The target is the anti-adapter protein IraP from Shewanella.

Target sequence: MHKFDELLQVKNMQKSQLLVNTINLELHLSLKESLNKGDMQEISDTVDLLITNMSQHLEDQMSEVDLSPKQEERIKNALNGVILPCEQIEQAN

Starting minibinder sequence: MTLAERMERLYRKIFRGQPPAGPIETRQIAPDIEEVKIPLDDTLVLVVREDKKTGRLAGFLEEIPQ

Computed backbone of the complex, before any changes:
């Protein structure tokens, strides 16, 4: 087993997680400002982006970790609450 | 207000007036689905799709090949 390869993979995963967390923080800060201003369109847009971005990140990460059945069920239940507008764009030409 | 105008406005709010890292690209991918791509930096693009029937958006990160 190559310890260096495992360490490099952990560091790459940590970098990816930092970038995703940074974008989510930025969206939350923008959301707070939109709420203070009462800009309902910006609030809706920001929430939709947060939900779908976090959902994609969760789906990507689920295949990379060992989860207990209870942990997997919790995550799948949360994902079931996500409504994606793009479900109907799979239409083949 | 177009989807691209809404997303550029939101982007500039998040980054305190900084322009996107590159041009925002727009395309119609289905009769009711519009897509914009917003470059965030050298490596990441935010892809946003709107279903115009419902007004719902979906946002996904896409990596730019180096």
């Amino acid at each position: 087993m190559h310890k260096f390869d495992e360490l490099l993979q952990v560091k790459n995963m940590q970098k990816s997680q930092l970038l995703v967390n940074t974008i989510n923080l930025e969206l939350h800060l923008s959301l707070k400002e939109s709420l203070n201003k009462g800009d309902m369109q910006e609030i809706s847009d920001t929430v939709d982006l947060l939900i779908t971005n976090m959902s994609q990140h969760l789906e990507d990460q689920m295949s990379e970790v060992d989860l207990s059945p209870k942990q997997e069920e919790r995550i799948k239940n949360a994902l079931n609450g996500v409504i994606l507008p793009c479900e109907q764009i799979e239409q083949a030409n | 207000m177009t989807l691209a105008e809404r997303m550029e406005r939101l982007y500039r709010k998040i980054f305190r007036g900084q322009p996107p890292a590159g041009p925002i690209e727009t395309r119609q991918i289905a009769p009711d689905i519009e897509e914009v791509k917003i470059p965030l930096d050298d490596t990441l693009v935010l892809v946003v799709r709107e279903d115009k029937k419902t007004g719902r958006l979906a946002g996904f990160l896409e990596e730019i090949p180096q």

All structures and outcomes here are inferred from computational predictions of the complex, not measured.

## Candidate 1: positions 13 and 57

With Lys13→Leu in the binder's helix and Leu57→Ala in its fourth strand, the predicted association with the target seems to deteriorate. Neither this candidate nor the starting design can be placed reliably on IraP, so contacts cannot explain the loss. The starting design remains the parent, the sequence on which further replacements are made.

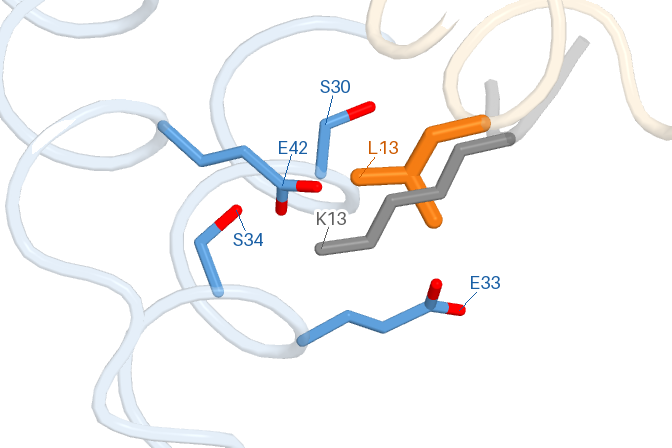
Lys13→Leu near target Ser30, Glu33, Ser34 and Glu42, with the old side chain gray, the new one orange and target residues blue. Only one of the repeated predictions is pictured each time, with dashes for its possible hydrogen bonds; the discussion ignores those that don't recur across predictions.

## Candidate 2: positions 13 and 29

The predicted outcome of Lys13→Arg and Ile29→Val for engagement of the target is essentially no change. Arg13 is modelled forming salt bridges with target Glu33 and Glu42 and a hydrogen bond to Ser34, though it also approaches the target's positively charged Lys37. Val29, in the binder's first strand, makes no consistent contact. Neither replacement is kept.

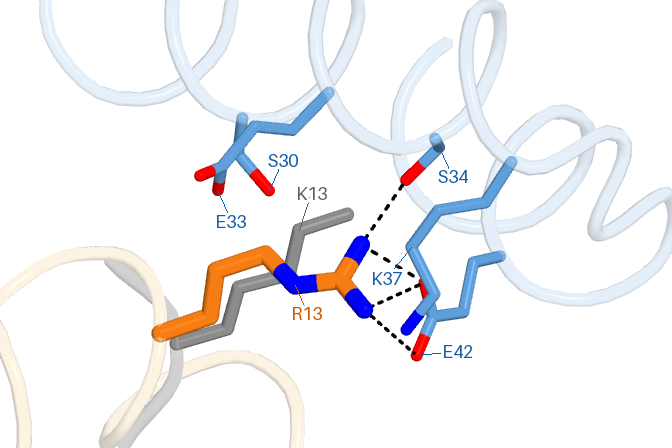
Lys13→Arg beside target Ser30, Glu33, Ser34, Lys37 and Glu42.

## Candidate 3: position 9

By the model's reckoning, the Arg9→His variant is about as good a binder as the parent. This helix position trades a long cation for a shorter, mostly neutral ring, but the binding geometry is uncertain with either. The parent stays.

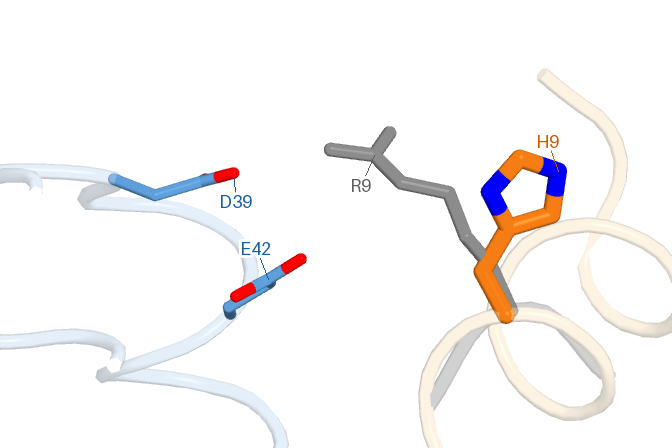
Arg9→His near target Asp39 and Glu42.

## Candidate 4: positions 14 and 51

Think of Ile14→Val with Asp51→Leu as a neutral pair for predicted binding. Val14, on the binder's helix, rests against target Glu26, Leu27 and Ser30, while Leu51, in its third strand, only grazes target Gln88. The parent offers no dependable contacts for comparison, and it is retained.

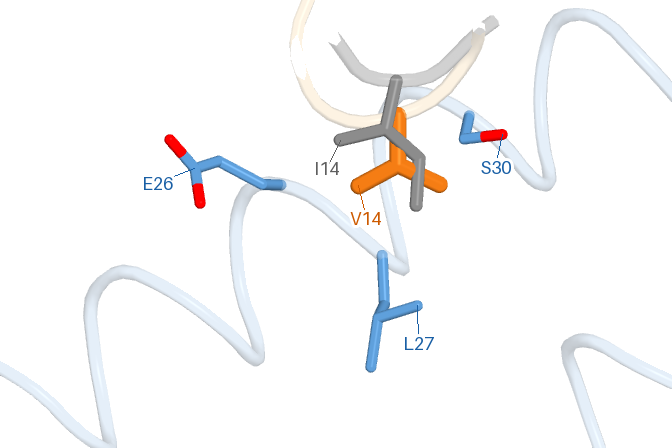
Ile14→Val beside target Glu26, Leu27 and Ser30.

## Candidate 5: position 58

Computed affinity following Ala58→Gln turns out higher. Where the parent had no settled placement, this candidate lays Gln58, in its fourth strand, against target Thr52 and the loop residues Leu84, Pro85 and Cys86, with a hydrogen bond to the Cys86 backbone. Glutamine plausibly anchors the strand by combining enough length to reach the loop with an amide that can bond to it. This candidate becomes the parent.

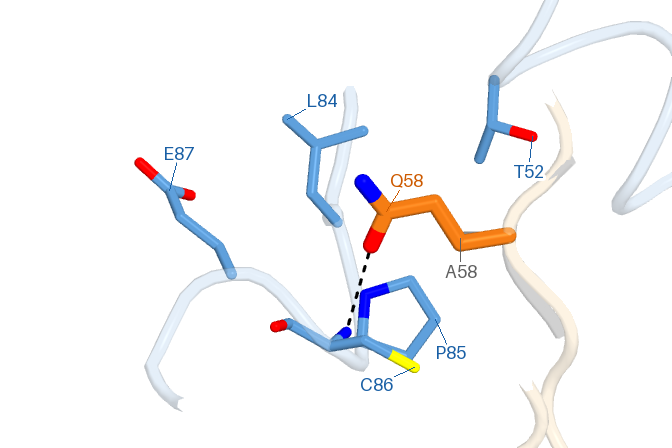
Ala58→Gln with target Thr52, Leu84, Pro85, Cys86 and Glu87.

## Candidate 6: positions 14 and 51

Once Ile14→His and Asp51→Ile are introduced, the modelled interaction weakens. In the parent, Ile14 leans on target Glu26 and Asp51 brushes target Pro85 and Cys86; the candidate has no reliable placement. A polar ring may suit position 14 less well than an aliphatic chain, but the two replacements cannot be separated. Both are dropped.

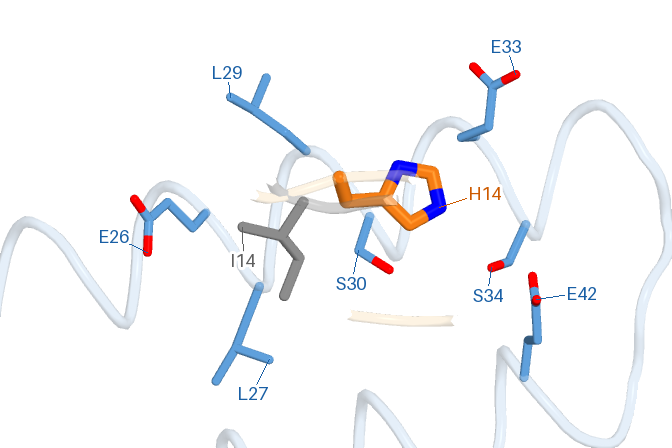
Ile14→His among target residues including Glu26, Leu27, Ser30 and Glu33.

## Candidate 7: positions 13 and 46

With Lys13→Arg and Leu46→Phe, the predicted association seems to improve. Binder Lys13 already bonds to target Ser30, Ser34 and Glu42; arginine keeps those partners, and its broader charged group adds a salt bridge to target Glu33. In the binder's third strand, Leu46 had no lasting contact, whereas the larger Phe46 reaches target Leu49 and Asn53.

Elsewhere, binder Leu61 gains target Val20, while binder Met7 and Leu57 lose packing against target Asp45 and Asp48, respectively. Either replacement could be responsible for the gain, and both pass into the new parent.

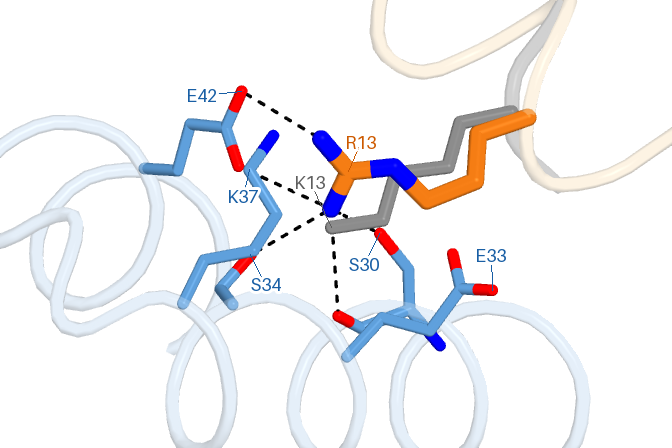
Lys13→Arg with target Ser30, Glu33, Ser34, Lys37 and Glu42.

## Candidate 8: position 57

The predicted outcome of Leu57→Trp for engagement of the target is a large loss. The parent's Leu57 lies against target Asp45 and Leu49, and its backbone hydrogen-bonds to target Asp48. With tryptophan the binder no longer docks convincingly, perhaps because the bulky ring keeps the strand away from this target helix. Leucine stays.

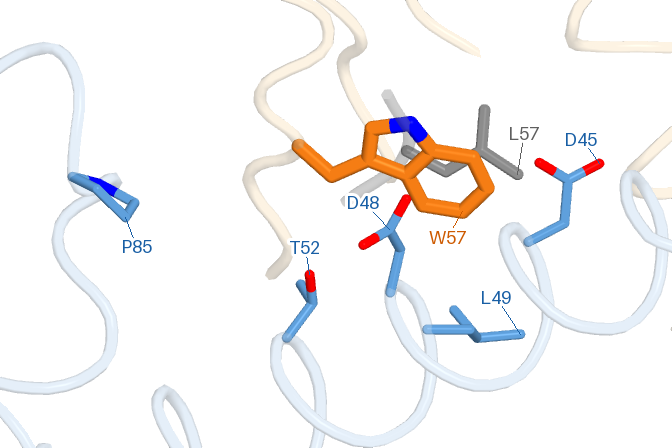
Leu57→Trp near target Asp45, Asp48, Leu49, Thr52 and Pro85.

## Candidate 9: positions 46 and 57

By the model's reckoning, the variant with Phe46→Gln and Leu57→Asn binds about as well as the parent. Gln46 exchanges packing against target Leu49 and Asn53 for a hydrogen bond to Asn53. Asn57 gives up target Leu49 but hydrogen-bonds to Asp45 and preserves the backbone bond to Asp48. These polar contacts, with some added packing along the binder's helix, may offset the lost hydrophobic ones. The parent is unchanged.

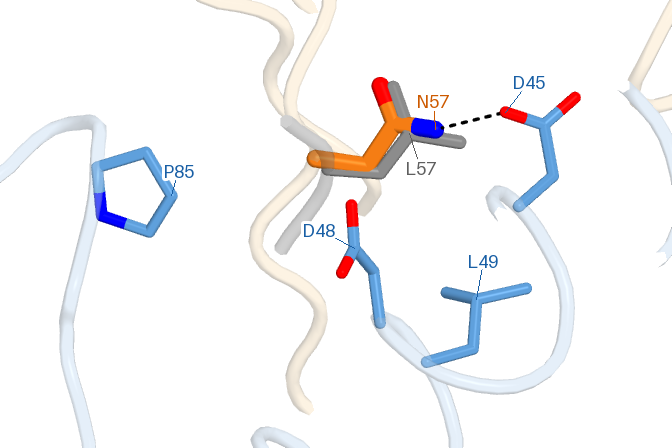
Leu57→Asn beside target Asp45, Asp48, Leu49 and Pro85.

## Candidate 10: position 58

Think of Gln58→Ser as a severe downgrade to predicted binding. Serine still touches target Thr52 but loses the loop from Leu84 to Cys86, including the hydrogen bond. Binder Phe46 and Phe60 also let go of target Asn53 and Gln56, respectively. Polarity without reach appears insufficient, and the parent keeps glutamine.

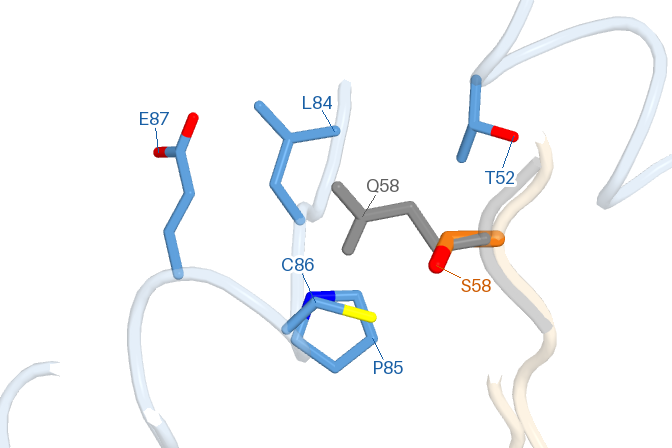
Gln58→Ser with target Thr52, Leu84, Pro85, Cys86 and Glu87.

## Candidate 11: positions 57 and 61

Computed affinity following Leu57→Ser and Leu61→Pro turns out far lower. Both leucines sit in the parent's fourth strand: Leu57 meets target Asp45, Asp48 and Leu49, while Leu61 covers target Leu19, Val20 and Ile23 and bonds through its backbone to target Asn53. The candidate has no trustworthy placement. Proline lacks a backbone amide hydrogen and tends to disrupt strands, making it a suspect, although serine may contribute. Neither is adopted.

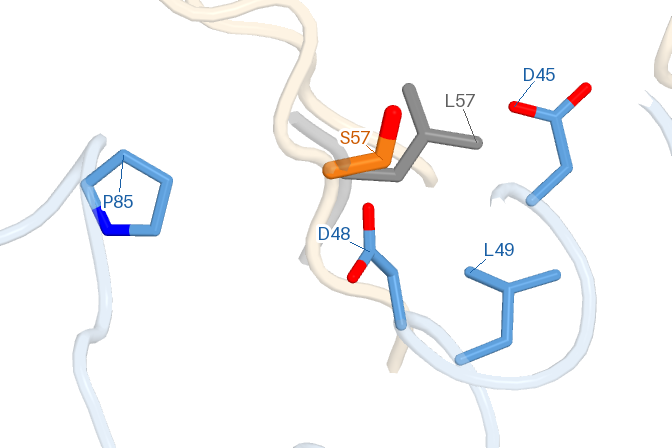
Leu57→Ser near target Asp45, Asp48, Leu49 and Pro85.

## Candidate 12: positions 14 and 26

Once Ile14→Met and Thr26→Ser are introduced, the modelled interaction strengthens. Ile14 touched target Glu26 and Ser30; the longer, flexible Met14 keeps Glu26 and extends to the target's hydrophobic Ile23 and Leu27. Binder Leu10 also picks up Leu27, and binder Arg13 gains packing against target Glu42 while losing its Glu33 salt bridge.

Binder position 26 lies in a loop with no regular target contact before or after, so methionine is the likelier cause, though it is not tested alone. Both replacements enter the new parent.

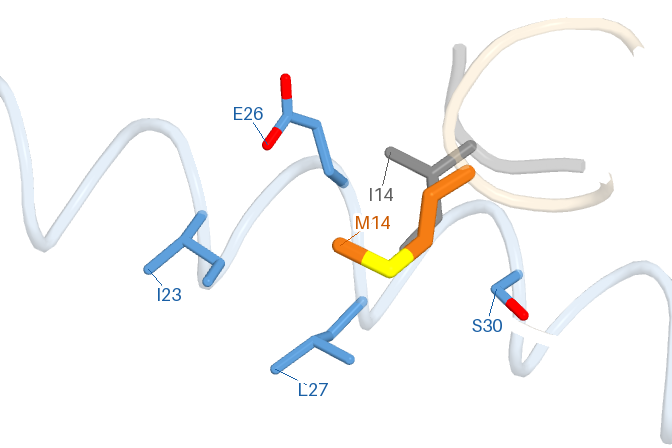
Ile14→Met beside target Ile23, Glu26, Leu27 and Ser30.

## Candidate 13: position 58

With Gln58→Tyr, the predicted association seems to deteriorate sharply. Tyrosine retains target Thr52, Leu84 and Pro85 and finds a hydrogen bond to target Gln56, but both the packing and the bond to Cys86 disappear. Binder Arg9 also loses a salt bridge to target Glu42. A hydrogen bond elsewhere apparently cannot stand in for the one to the loop, and the candidate is set aside.

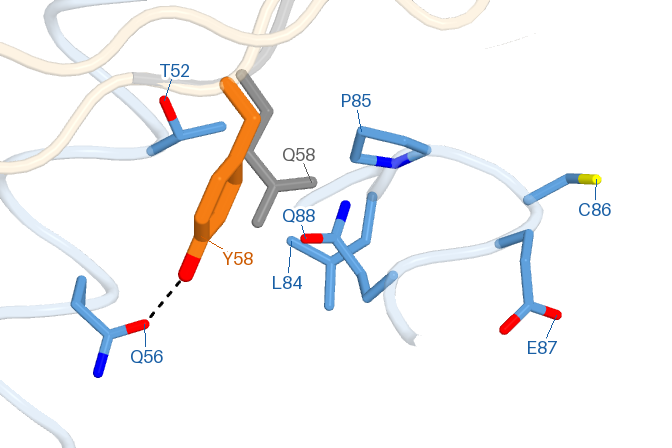
Gln58→Tyr among target residues including Thr52, Gln56, Leu84, Pro85 and Cys86.

## Candidate 14: position 58

For predicted engagement of the target, the outcome of Gln58→Phe is a heavy loss. Of glutamine's target partners, the ring keeps only Thr52 and Leu84, and it has no polar group to offer the Cys86 backbone. As with tyrosine, binder Arg9 and Leu10 part from target Glu42 and Leu27. Bulk seems a poor substitute for the amide, so the parent stands.

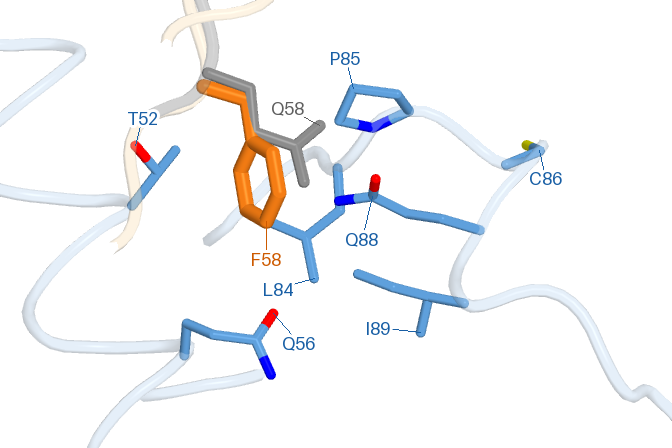
Gln58→Phe near target residues including Thr52, Leu84, Pro85 and Cys86.

## Candidate 15: position 14

By the model's reckoning, the Met14→Tyr variant is a weaker binder than the parent. Tyrosine holds target Glu26 and Leu27 but touches Ser30 in place of Ile23, and the neighboring binder Arg13 loses a hydrogen bond to target Ser30. The rigid ring probably follows this surface less well than methionine, which is retained.

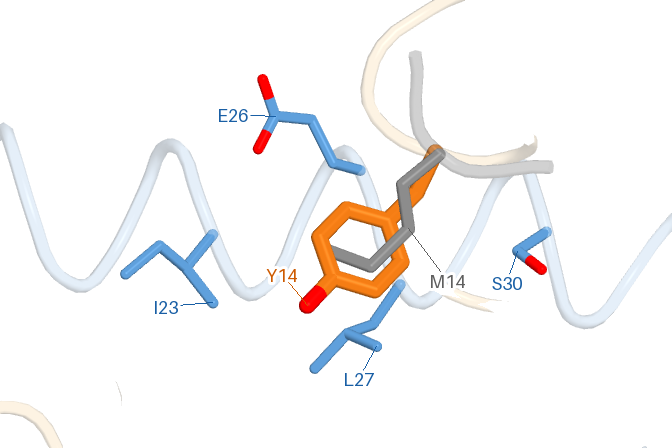
Met14→Tyr with target Ile23, Glu26, Leu27 and Ser30.

## Candidate 16: position 58

Think of Gln58→Ala as a major downgrade to expected binding. Alanine still touches target Thr52 and Cys86 but forfeits Leu84, Pro85 and the hydrogen bond to the loop. Binder Arg13 also loses hydrogen bonds to target Ser30 and Ser34, and a few new contacts elsewhere do not appear to compensate. Merely touching Cys86 seems inadequate, and Gln58 stays in the parent.

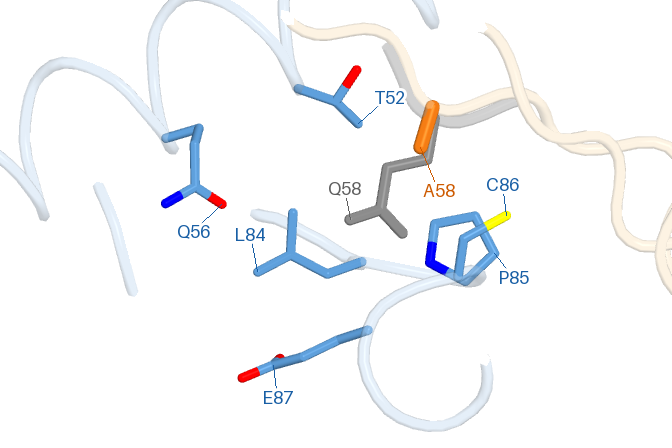
Gln58→Ala among target residues including Thr52, Leu84, Pro85 and Cys86.

## Candidate 17: position 3

Computed affinity following Leu3→Phe turns out higher. Neither side chain, near the start of the binder's helix, makes sustained contact with IraP. Binder Phe46 gains target Leu27, while binder Leu10 loses it, and binder Arg9 leaves both its salt bridge with target Glu42 and its like-charged neighbor, target Lys37. These shifts do not clearly explain the gain, which may be indirect. The candidate becomes the parent.

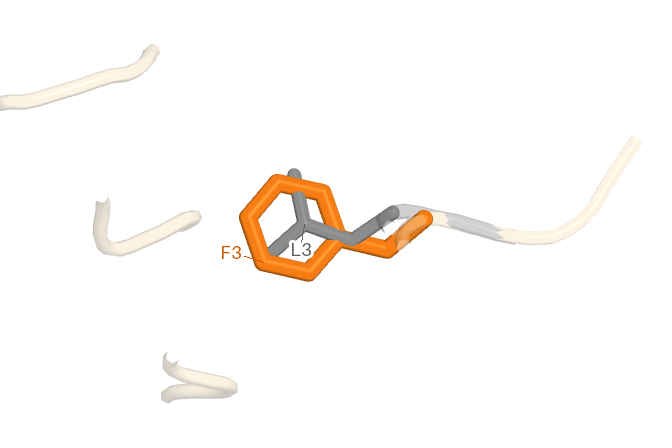
Leu3→Phe, with no target residue near enough to be drawn.

## Candidate 18: position 58

Once Gln58→Ala is introduced into the parent carrying Phe3, the modelled interaction weakens. Here glutamine hydrogen-bonds to target Glu87 as well as the Cys86 backbone. Alanine loses both bonds and the packing from Leu84 to Cys86, touching only target Thr52 and Ile89. Binder Ile33 and Arg49 also leave Cys86, with Arg49 moving to target Asn93. The penalty is milder than in the previous parent but again suggests a looser hold on the loop, and glutamine is kept.

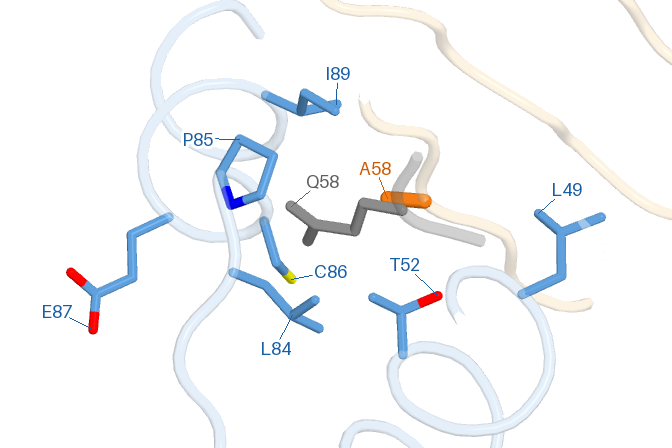
Gln58→Ala near target residues including Thr52, Cys86, Glu87 and Ile89.

## The resulting design

The best design is candidate 17, which carries Leu3→Phe, Lys13→Arg, Ile14→Met, Thr26→Ser, Leu46→Phe and Ala58→Gln. It is predicted to bind far better than the starting design, with a confidently modelled interface.

Final sequence: MTFAERMERLYRRMFRGQPPAGPIESRQIAPDIEEVKIPLDDTLVFVVREDKKTGRLQGFLEEIPQ

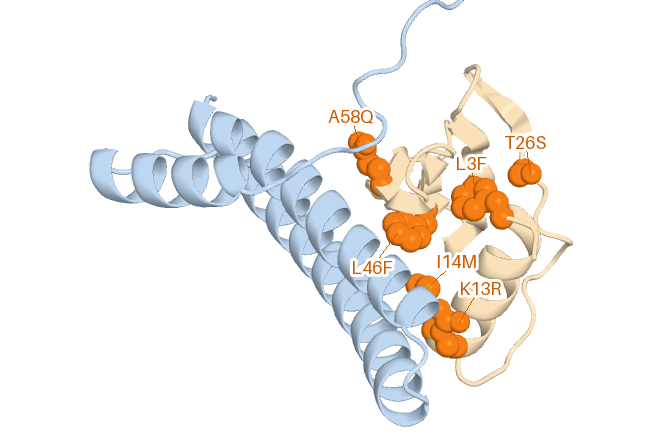
The whole final complex, with the target pale blue, the binder pale orange and side chains that differ from the start as orange spheres.

## What IraP asks of a binder

The predictions favor glutamine at binder position 58 most clearly. It spans target Thr52 and the loop from Leu84 to Glu87 and bonds to the Cys86 backbone, which alanine, serine, phenylalanine and tyrosine all fail to do. Around it, the backbone of binder Leu57, Gly59 and Leu61 bonds to target Asp48, Thr52 and Asn53, and Leu61 covers target Val20 and Ile23. Keep this strand intact: avoid tryptophan at 57, and be wary of serine at 57 and proline at 61, which fared badly together.

On the binder's helix, the predictions favor a flexible hydrophobic side chain at 14, with methionine reaching target Ile23 and Leu27; tyrosine does worse, as does histidine in a paired replacement. A long cation at 13 suits target Ser30, Ser34 and Glu42, though arginine's advantage over lysine is never isolated. Binder Arg6 and Arg56 add salt bridges to target Asp45 and Asp48.

In the third strand, binder Phe46 meets target Ile23, Leu27, Leu49 and Asn53, although glutamine there is tolerated alongside asparagine at 57. Away from the interface, the predictions favor phenylalanine at binder position 3, for reasons the contacts leave open.